Interviewer: What is the target, and where does the binder sit on it?

Designer: It is uS17, a protein of the small ribosomal subunit of Coxiella burnetii. The binder, a nanobody, covers several strands where hydrophobic and charged side chains mix, and its framework lies against the target's C-terminal tail. All structures and binding effects here are computed predictions, with no measurement behind them.

Interviewer: The target sequence is: MNKNEKMVRSLMGTVVSNKMNDTVVVRVERRVKHPKYGKFIKRSTKIHAHDKGNGCQIGDIVTIRECRPISKTKSWTLVKINERAEKVE

The starting nanobody is: EVQLLESGGGEVQPGGSLRLSCAASGFSVRDYTMSWYRQAPGKQREWVSVIDDDGGTYYAESVKGRFTISRDNAKNTLYLQMSSLRAEDTAVYYCVRIDFPDSGPEPKFKRYWGQGTLVTVKP

The predicted pose of the binder on its target:
Amino acid sequence: MNKNEKMVRSLMGTVVSNKMNDTVVVRVERRVKHPKYGKFIKRSTKIHAHDKGNGCQIGDIVTIRECRPISKTKSWTLVKINERAEKVE
Amino acid sequence: EVQLLESGGGEVQPGGSLRLSCAASGFSVRDYTMSWYRQAPGKQREWVSVIDDDGGTYYAESVKGRFTISRDNAKNTLYLQMSSLRAEDTAVYYCVRIDFPDSGPEPKFKRYWGQGTLVTVKP
Repeated sequence: MNKNEKMVRSLMGTVVSNKMNDTVVVRVERRVKHPKYGKFIKRSTKIHAHDKGNGCQIGDIVTIRECRPISKTKSWTLVKINERAEKVE
Repeated sequence: EVQLLESGGGEVQPGGSLRLSCAASGFSVRDYTMSWYRQAPGKQREWVSVIDDDGGTYYAESVKGRFTISRDNAKNTLYLQMSSLRAEDTAVYYCVRIDFPDSGPEPKFKRYWGQGTLVTVKP
């Protein structure tokens, strides 16, 4: 594994917006240590990712990956739709 | 042990309202992504709504403006307030906790499902 592969990571989350052209907003969760109690808790953040053709629907579970900046606020891209909101297994 | 127990389902007329409840045990609902899913007869399960840890709420387009997800952290309970119900809302509704992993080359997720509560909107 080289350093470039180690620095390019994928995140999984839920699509929360698909209203912008070629852009999906994905809600991802992170484990963070609770500042007061020291145990791990989950925190969410929202990431703008490139979705060429706006294939995602709100509620889809998707995988996104870091990429070269596409715009000022968009340096992630859609890798795949893991599960459609309307076809949950 | 993670347990999710839904209640509040029943029969209702079109245009009516119901409030679904989901009592959680084995974890604190404030610390997790909590969601409602549903399965209409003969159809696949579908996502309905999600509430995140900071209180942000999101909805499937088919229910937006009619359904409200909320939680009561003191009672460790998730709610779905449904109004303006339609025949297509007839389904078993599931309370769900969604676990997403830390980031990685191939992240995965897991769901913990309740047993479901039936909502029937009679035509």

Numbering runs sequentially along each chain, without an antibody scheme. Each variant is made from the incumbent, the best design so far, and compared with it. What does R111H do in the binder's CDR3?

Designer: It is predicted to be severely damaging. R111 forms a salt bridge with target E83, and with histidine no reliable binding pose emerges. Histidine is shorter and mostly uncharged, so it probably cannot sustain that pairing.

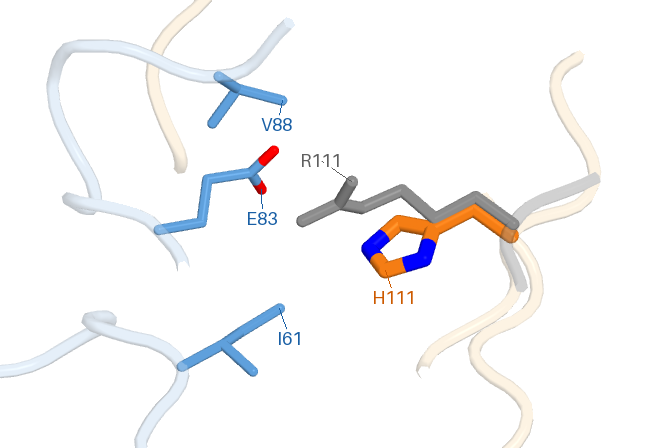
R111H is overlaid on the incumbent's pose, with the old side chain gray, the new one orange, and target I61, E83 and V88 blue. Dashes in these pictures mark polar contacts in a single prediction; the discussion ignores those that don't recur across predictions.

Interviewer: What about D52F, in CDR2?

Designer: It ranks far higher and becomes the incumbent. The aspartate forms salt bridges with target R27 and K46, whereas phenylalanine rests against T14, V16 and R27. Covering this largely nonpolar surface seems to be worth more than the charge pairs. Binder D54 also picks up a salt bridge to R27, and binder A60 and E61 reach target E86, although binder T33 and Y37 lose hold of target R27 and V88, respectively.

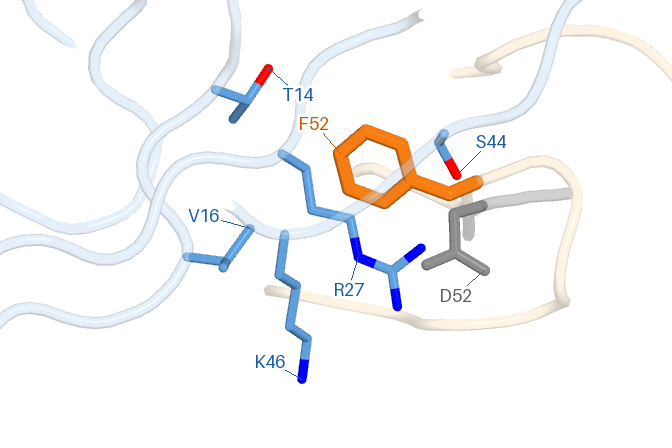
D52F is shown with target T14, V16, R27, S44 and K46.

Interviewer: How does F100E fare in CDR3?

Designer: It ranks far lower. F100 lies over target M12, G13 and E29, and the glutamate variant cannot be placed with confidence. A likely reason is that it removes a ring from the methionine and brings a negative charge near E29.

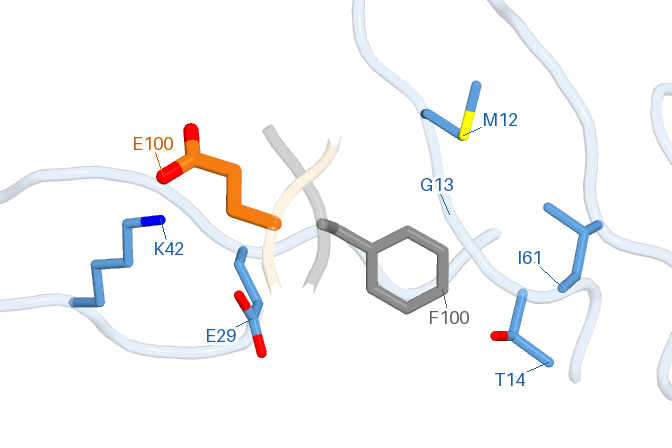
F100E is overlaid on the incumbent's pose near target M12, G13, E29 and I61.

Interviewer: And F52Q/D102Q, which changes both loops?

Designer: The pair is predicted to be very damaging. In the incumbent, F52 covers target T14, V16 and R27, while D102 forms salt bridges with target R31 and K42. The variant has no dependable pose. Losing the ring is a plausible cause, but this variant cannot separate the two mutations.

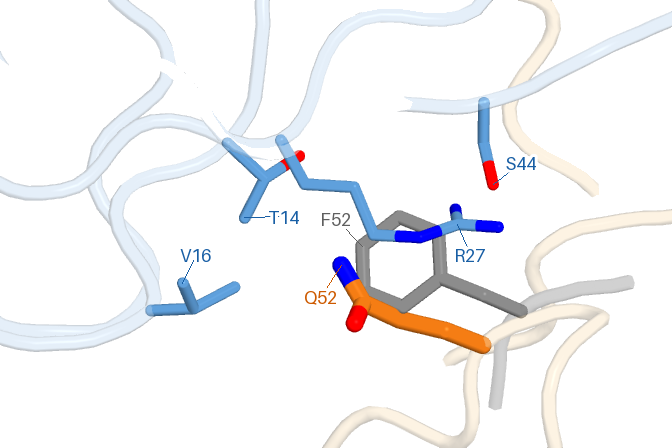
F52Q appears beside target T14, V16, R27 and S44.

Interviewer: What happens with T57A/D102N?

Designer: This variant ranks higher, and both mutations carry forward. Position 57, in CDR2, makes no lasting target contact with either side chain, and N102 gives up the salt bridges to target R31 and K42. Binder D53 gains contact with target R43, while binder residues 60 to 62 let go of target E86. These contacts do not explain the gain, and neither mutation can take the credit alone.

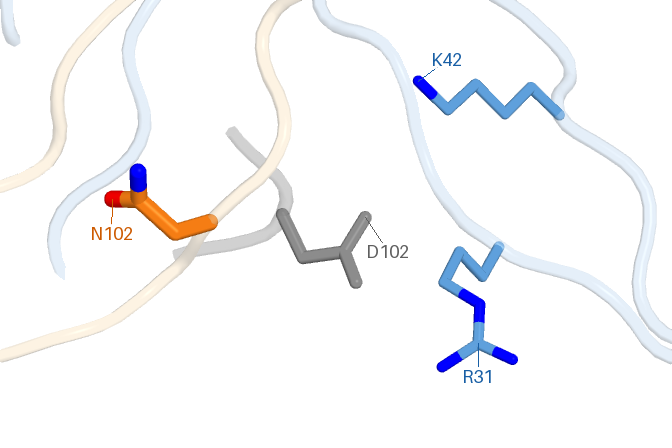
D102N is shown with target R31 and K42.

Interviewer: How about Y32N/F52Y, in CDR1 and CDR2?

Designer: It is predicted to be advantageous and takes over as the incumbent. Y32 leans against target K42, whereas N32 hydrogen-bonds to it. Y52 keeps a ring on target V16 and R27, exchanging contact with T14 for S44. An amide may suit the lysine's charged tip, and tyrosine a patch with a polar edge, though their separate contributions are unknown.

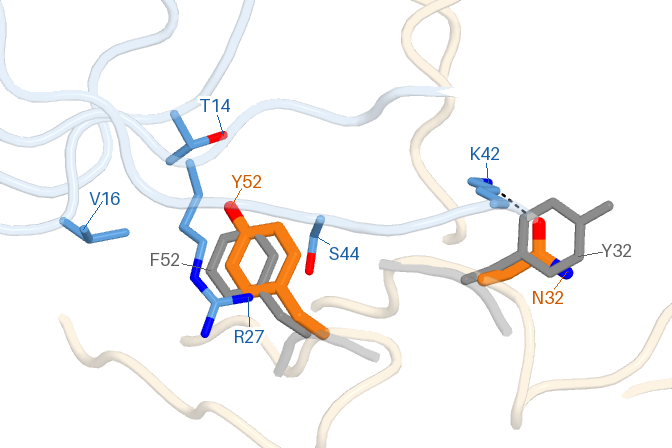
Y32N/F52Y is drawn among target T14, V16, R27, K42 and S44.

Interviewer: What does Y52D/D53I do to CDR2?

Designer: The variant ranks lower. D52 still touches target R27 and hydrogen-bonds to S44, but it does not reach V16. I53 spreads against target E29, K42, R43 and S44, at the cost of D53's hydrogen bonds to the serine and its backbone. The broader contact apparently fails to repay the loss of the ring, those bonds, or both.

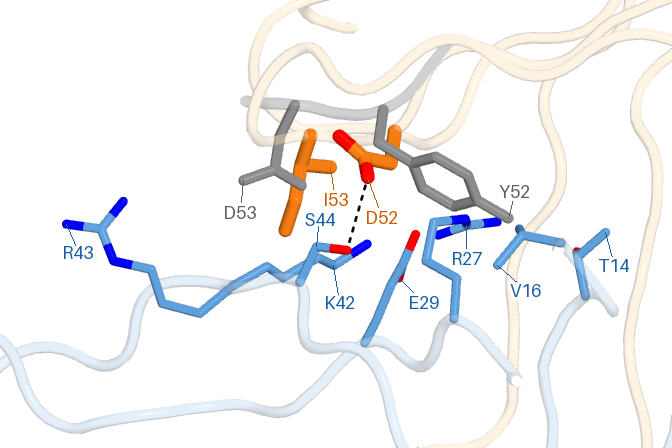
Y52D/D53I is shown with target V16, R27, E29, K42, R43 and S44.

Interviewer: And D54L/Y58F, further along that loop?

Designer: It ranks much lower, with no trustworthy pose. Both original residues engage target R27, D54 through a salt bridge and Y58 through a hydrogen bond, with its ring also against target V16. The mutations remove a carboxylate and a hydroxyl together, which probably leaves the arginine short of polar partners.

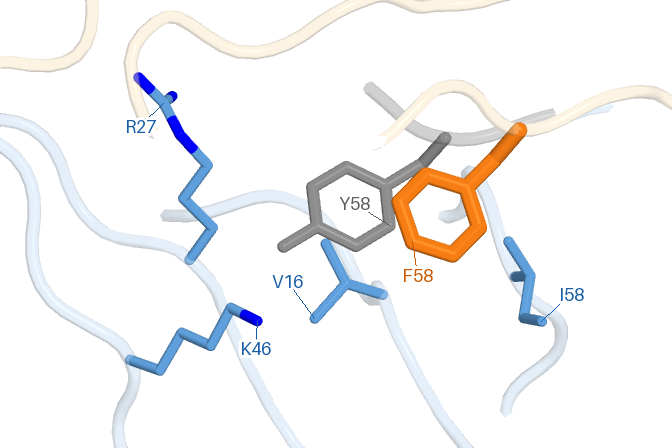
Y58F appears with target V16, R27, K46 and I58.

Interviewer: Where does G56L/K108R land?

Designer: It is predicted to be tolerated, ranking about level, so the incumbent stays. Position 56 in CDR2 only grazes target R27, and leucine adds just a faint contact with K46. Position 108 in CDR3 brushes target M12 with either side chain. Both seem too peripheral for these changes to matter.

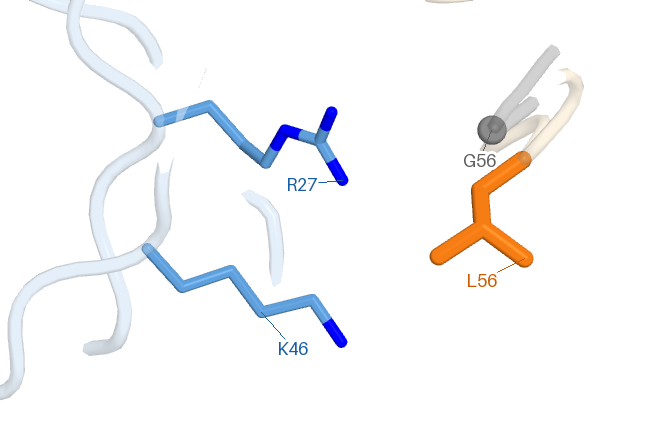
G56L is drawn beside target R27 and K46.

Interviewer: What about D54Y on its own?

Designer: That mutation is predicted to be highly damaging. Tyrosine still lies against target R27, but the salt bridge is gone. Since nothing else is mutated, this is good evidence that position 54 matters, probably because it supplies a negative charge to the arginine.

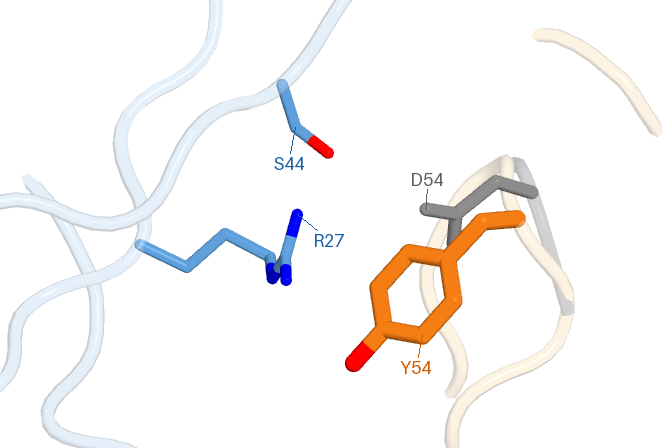
D54Y is shown with target R27 and S44.

Interviewer: How does Y52L/Y58E compare?

Designer: It ranks far below the incumbent. Both tyrosines cover target V16 and R27, and without them no convincing pose is found. Leucine is hydrophobic and glutamate could in principle pair with arginine, but neither offers a flat aromatic face, which may be what this surface favors.

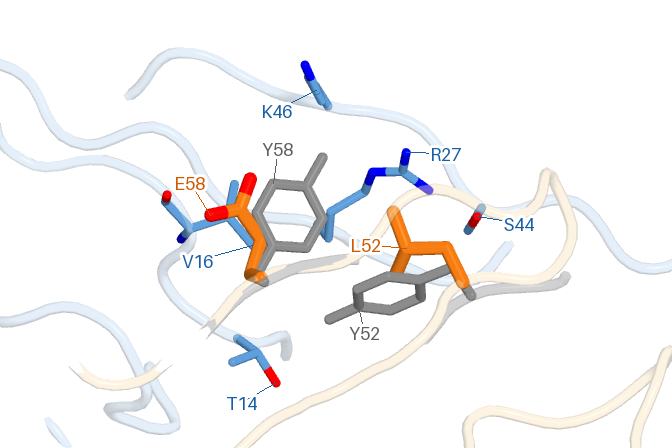
Y52L/Y58E is overlaid on the incumbent's pose near target T14, V16, R27, S44 and K46.

Interviewer: Back in CDR3, what comes of D99N/F109E?

Designer: It is predicted to be damaging. N99 turns a marginal contact with target K42 into a hydrogen bond. However, F109 sits on target M12 and I61, and E109 loses I61 while bringing its charge close to target E83. Binder Y37 and R45 also release target V88. Repulsion and lost hydrophobic contact plausibly outweigh the new bond.

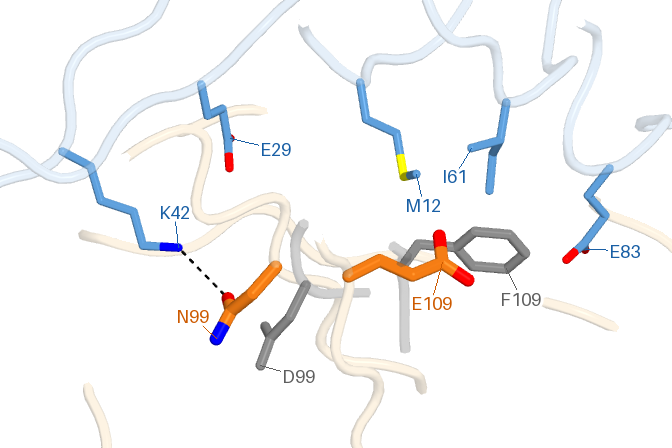
D99N/F109E appears with target M12, E29, K42, I61 and E83.

Interviewer: And G56L/Y58W?

Designer: The ranking is essentially unchanged, and neither mutation is kept. L56, like glycine, only skims target R27. W58 preserves the tyrosine's packing against target V16 and R27, and hydrogen-bonds to the V16 backbone instead of R27. The position seems to accept another aromatic side chain able to donate a hydrogen bond.

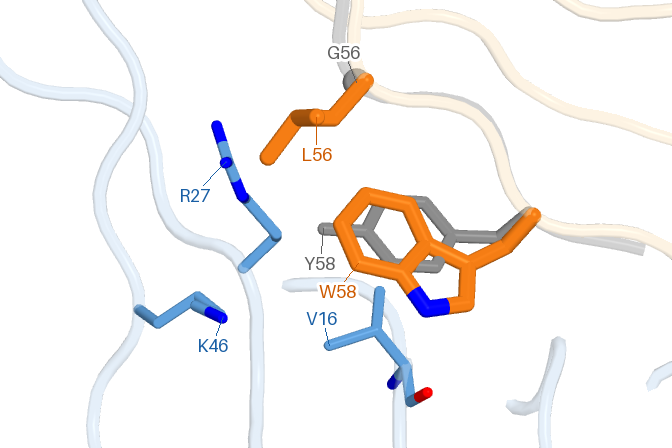
G56L/Y58W is shown beside target V16, R27 and K46.

Interviewer: What is the prediction for D54R/F100W?

Designer: It ranks much lower and has no well-defined pose. R54 would face target R27 with a like charge where there was a salt bridge. Tryptophan may also fit poorly where F100 meets target M12, G13, E29 and I61. Given the result for D54Y, though, the change at 54 could account for the drop by itself.

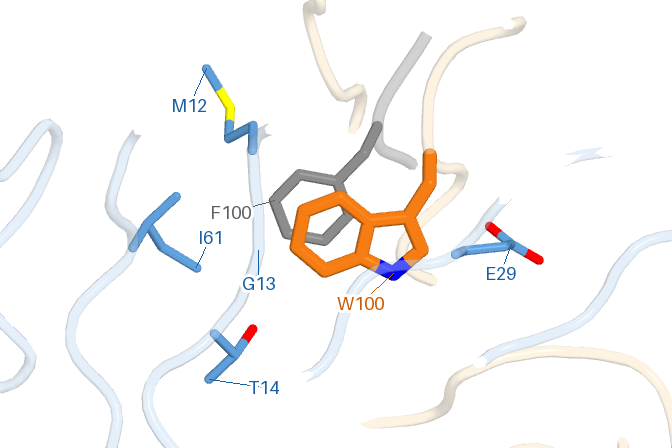
F100W is drawn with target M12, G13, T14, E29 and I61.

Interviewer: What does N102L do?

Designer: It is predicted to be tolerated, with no real change in rank, so N102 stays. Asparagine makes only glancing contact with target L11, M12 and E29, while leucine settles against R30 and R31. Extra packing at this spot brings no evident benefit.

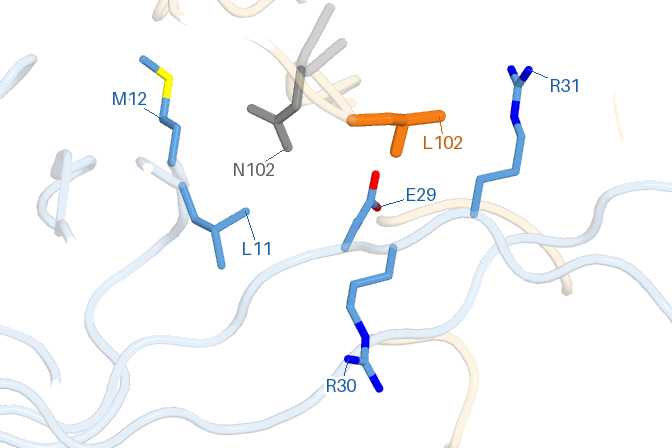
N102L appears among target L11, M12, E29, R30 and R31.

Interviewer: How about F100H/K108R?

Designer: This one ranks lower. H100 stays against target E29 and makes a backbone hydrogen bond to it, but loses the phenylalanine's contacts with M12, G13 and I61. R108, like lysine, hardly reaches target M12. Because K108R is tolerated alongside G56L, the smaller, more polar ring at 100 is the likelier cause.

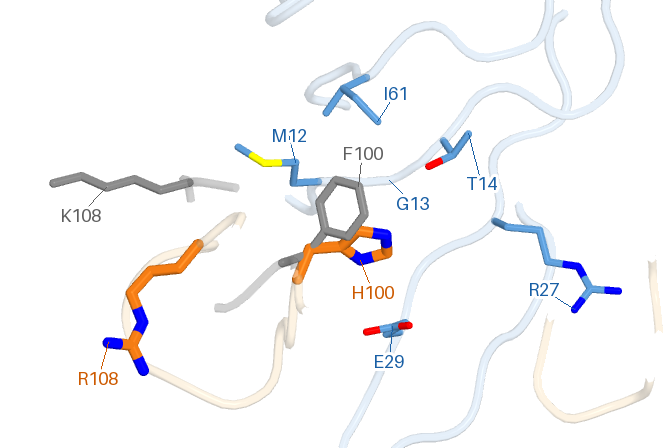
F100H/K108R is shown with target M12, G13, E29 and I61.

Interviewer: And Y52E?

Designer: It is predicted to be strongly damaging. The ring that covers target V16, R27 and S44 is removed, and no reliable pose remains. Nearby R27 is apparently not enough to make an acid a good substitute. Aspartate here does retain a pose, so glutamate's length may add to the cost of losing the ring.

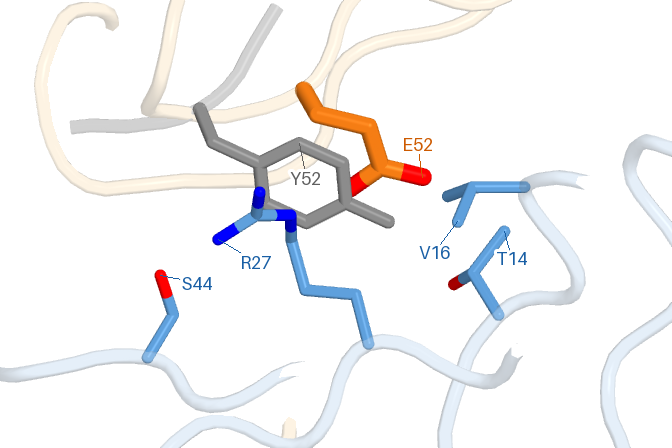
Y52E is drawn beside target T14, V16, R27 and S44.

Interviewer: Which design ranks highest overall?

Designer: The one carrying Y32N/D52Y/T57A/D102N relative to the start. It ranks far above the starting nanobody, and its interface is predicted with confidence.

Its sequence is: EVQLLESGGGEVQPGGSLRLSCAASGFSVRDNTMSWYRQAPGKQREWVSVIYDDGGAYYAESVKGRFTISRDNAKNTLYLQMSSLRAEDTAVYYCVRIDFPNSGPEPKFKRYWGQGTLVTVKP

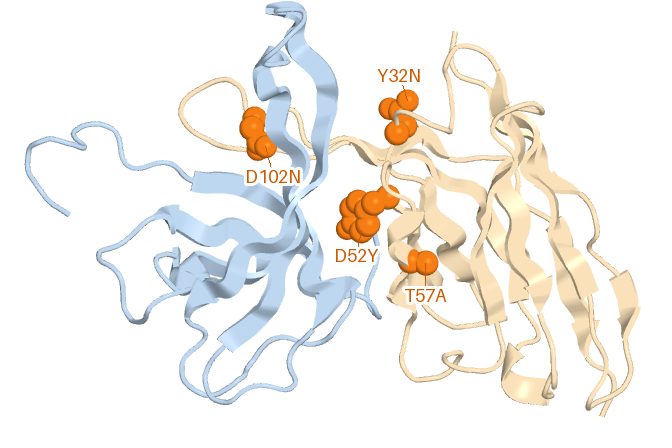
The whole final complex shows the target in pale blue and the binder in pale orange, with side chains that differ from the start as orange spheres.

Interviewer: What does this target want from a binder?

Designer: In CDR2, the predictions favor aromatic rings over target V16 and R27, with an acid alongside to pair with the arginine. That means tyrosine or phenylalanine at 52, tyrosine or tryptophan at 58, and aspartate at 54. In CDR3, they favor phenylalanines at 100 and 109 over target M12 and I61, and arginine at 111 opposite target E83.

Around that core, binder N32, T33 and D53 hydrogen-bond to target K42, E29 and S44, respectively. Framework residues Y37, R45, W47 and W113 hold the target's tail at A85 and V88, although no variant mutates them. Binder positions 56, 102 and 108 appear more permissive.

The predictions argue against replacing the aromatic rings with acids, putting a polar side chain at 100, or removing the charges at 54 and 111. Salt bridges need judging one at a time: those from 52 and 102 appear dispensable, while those from 54 and 111 seem central to predicted binding.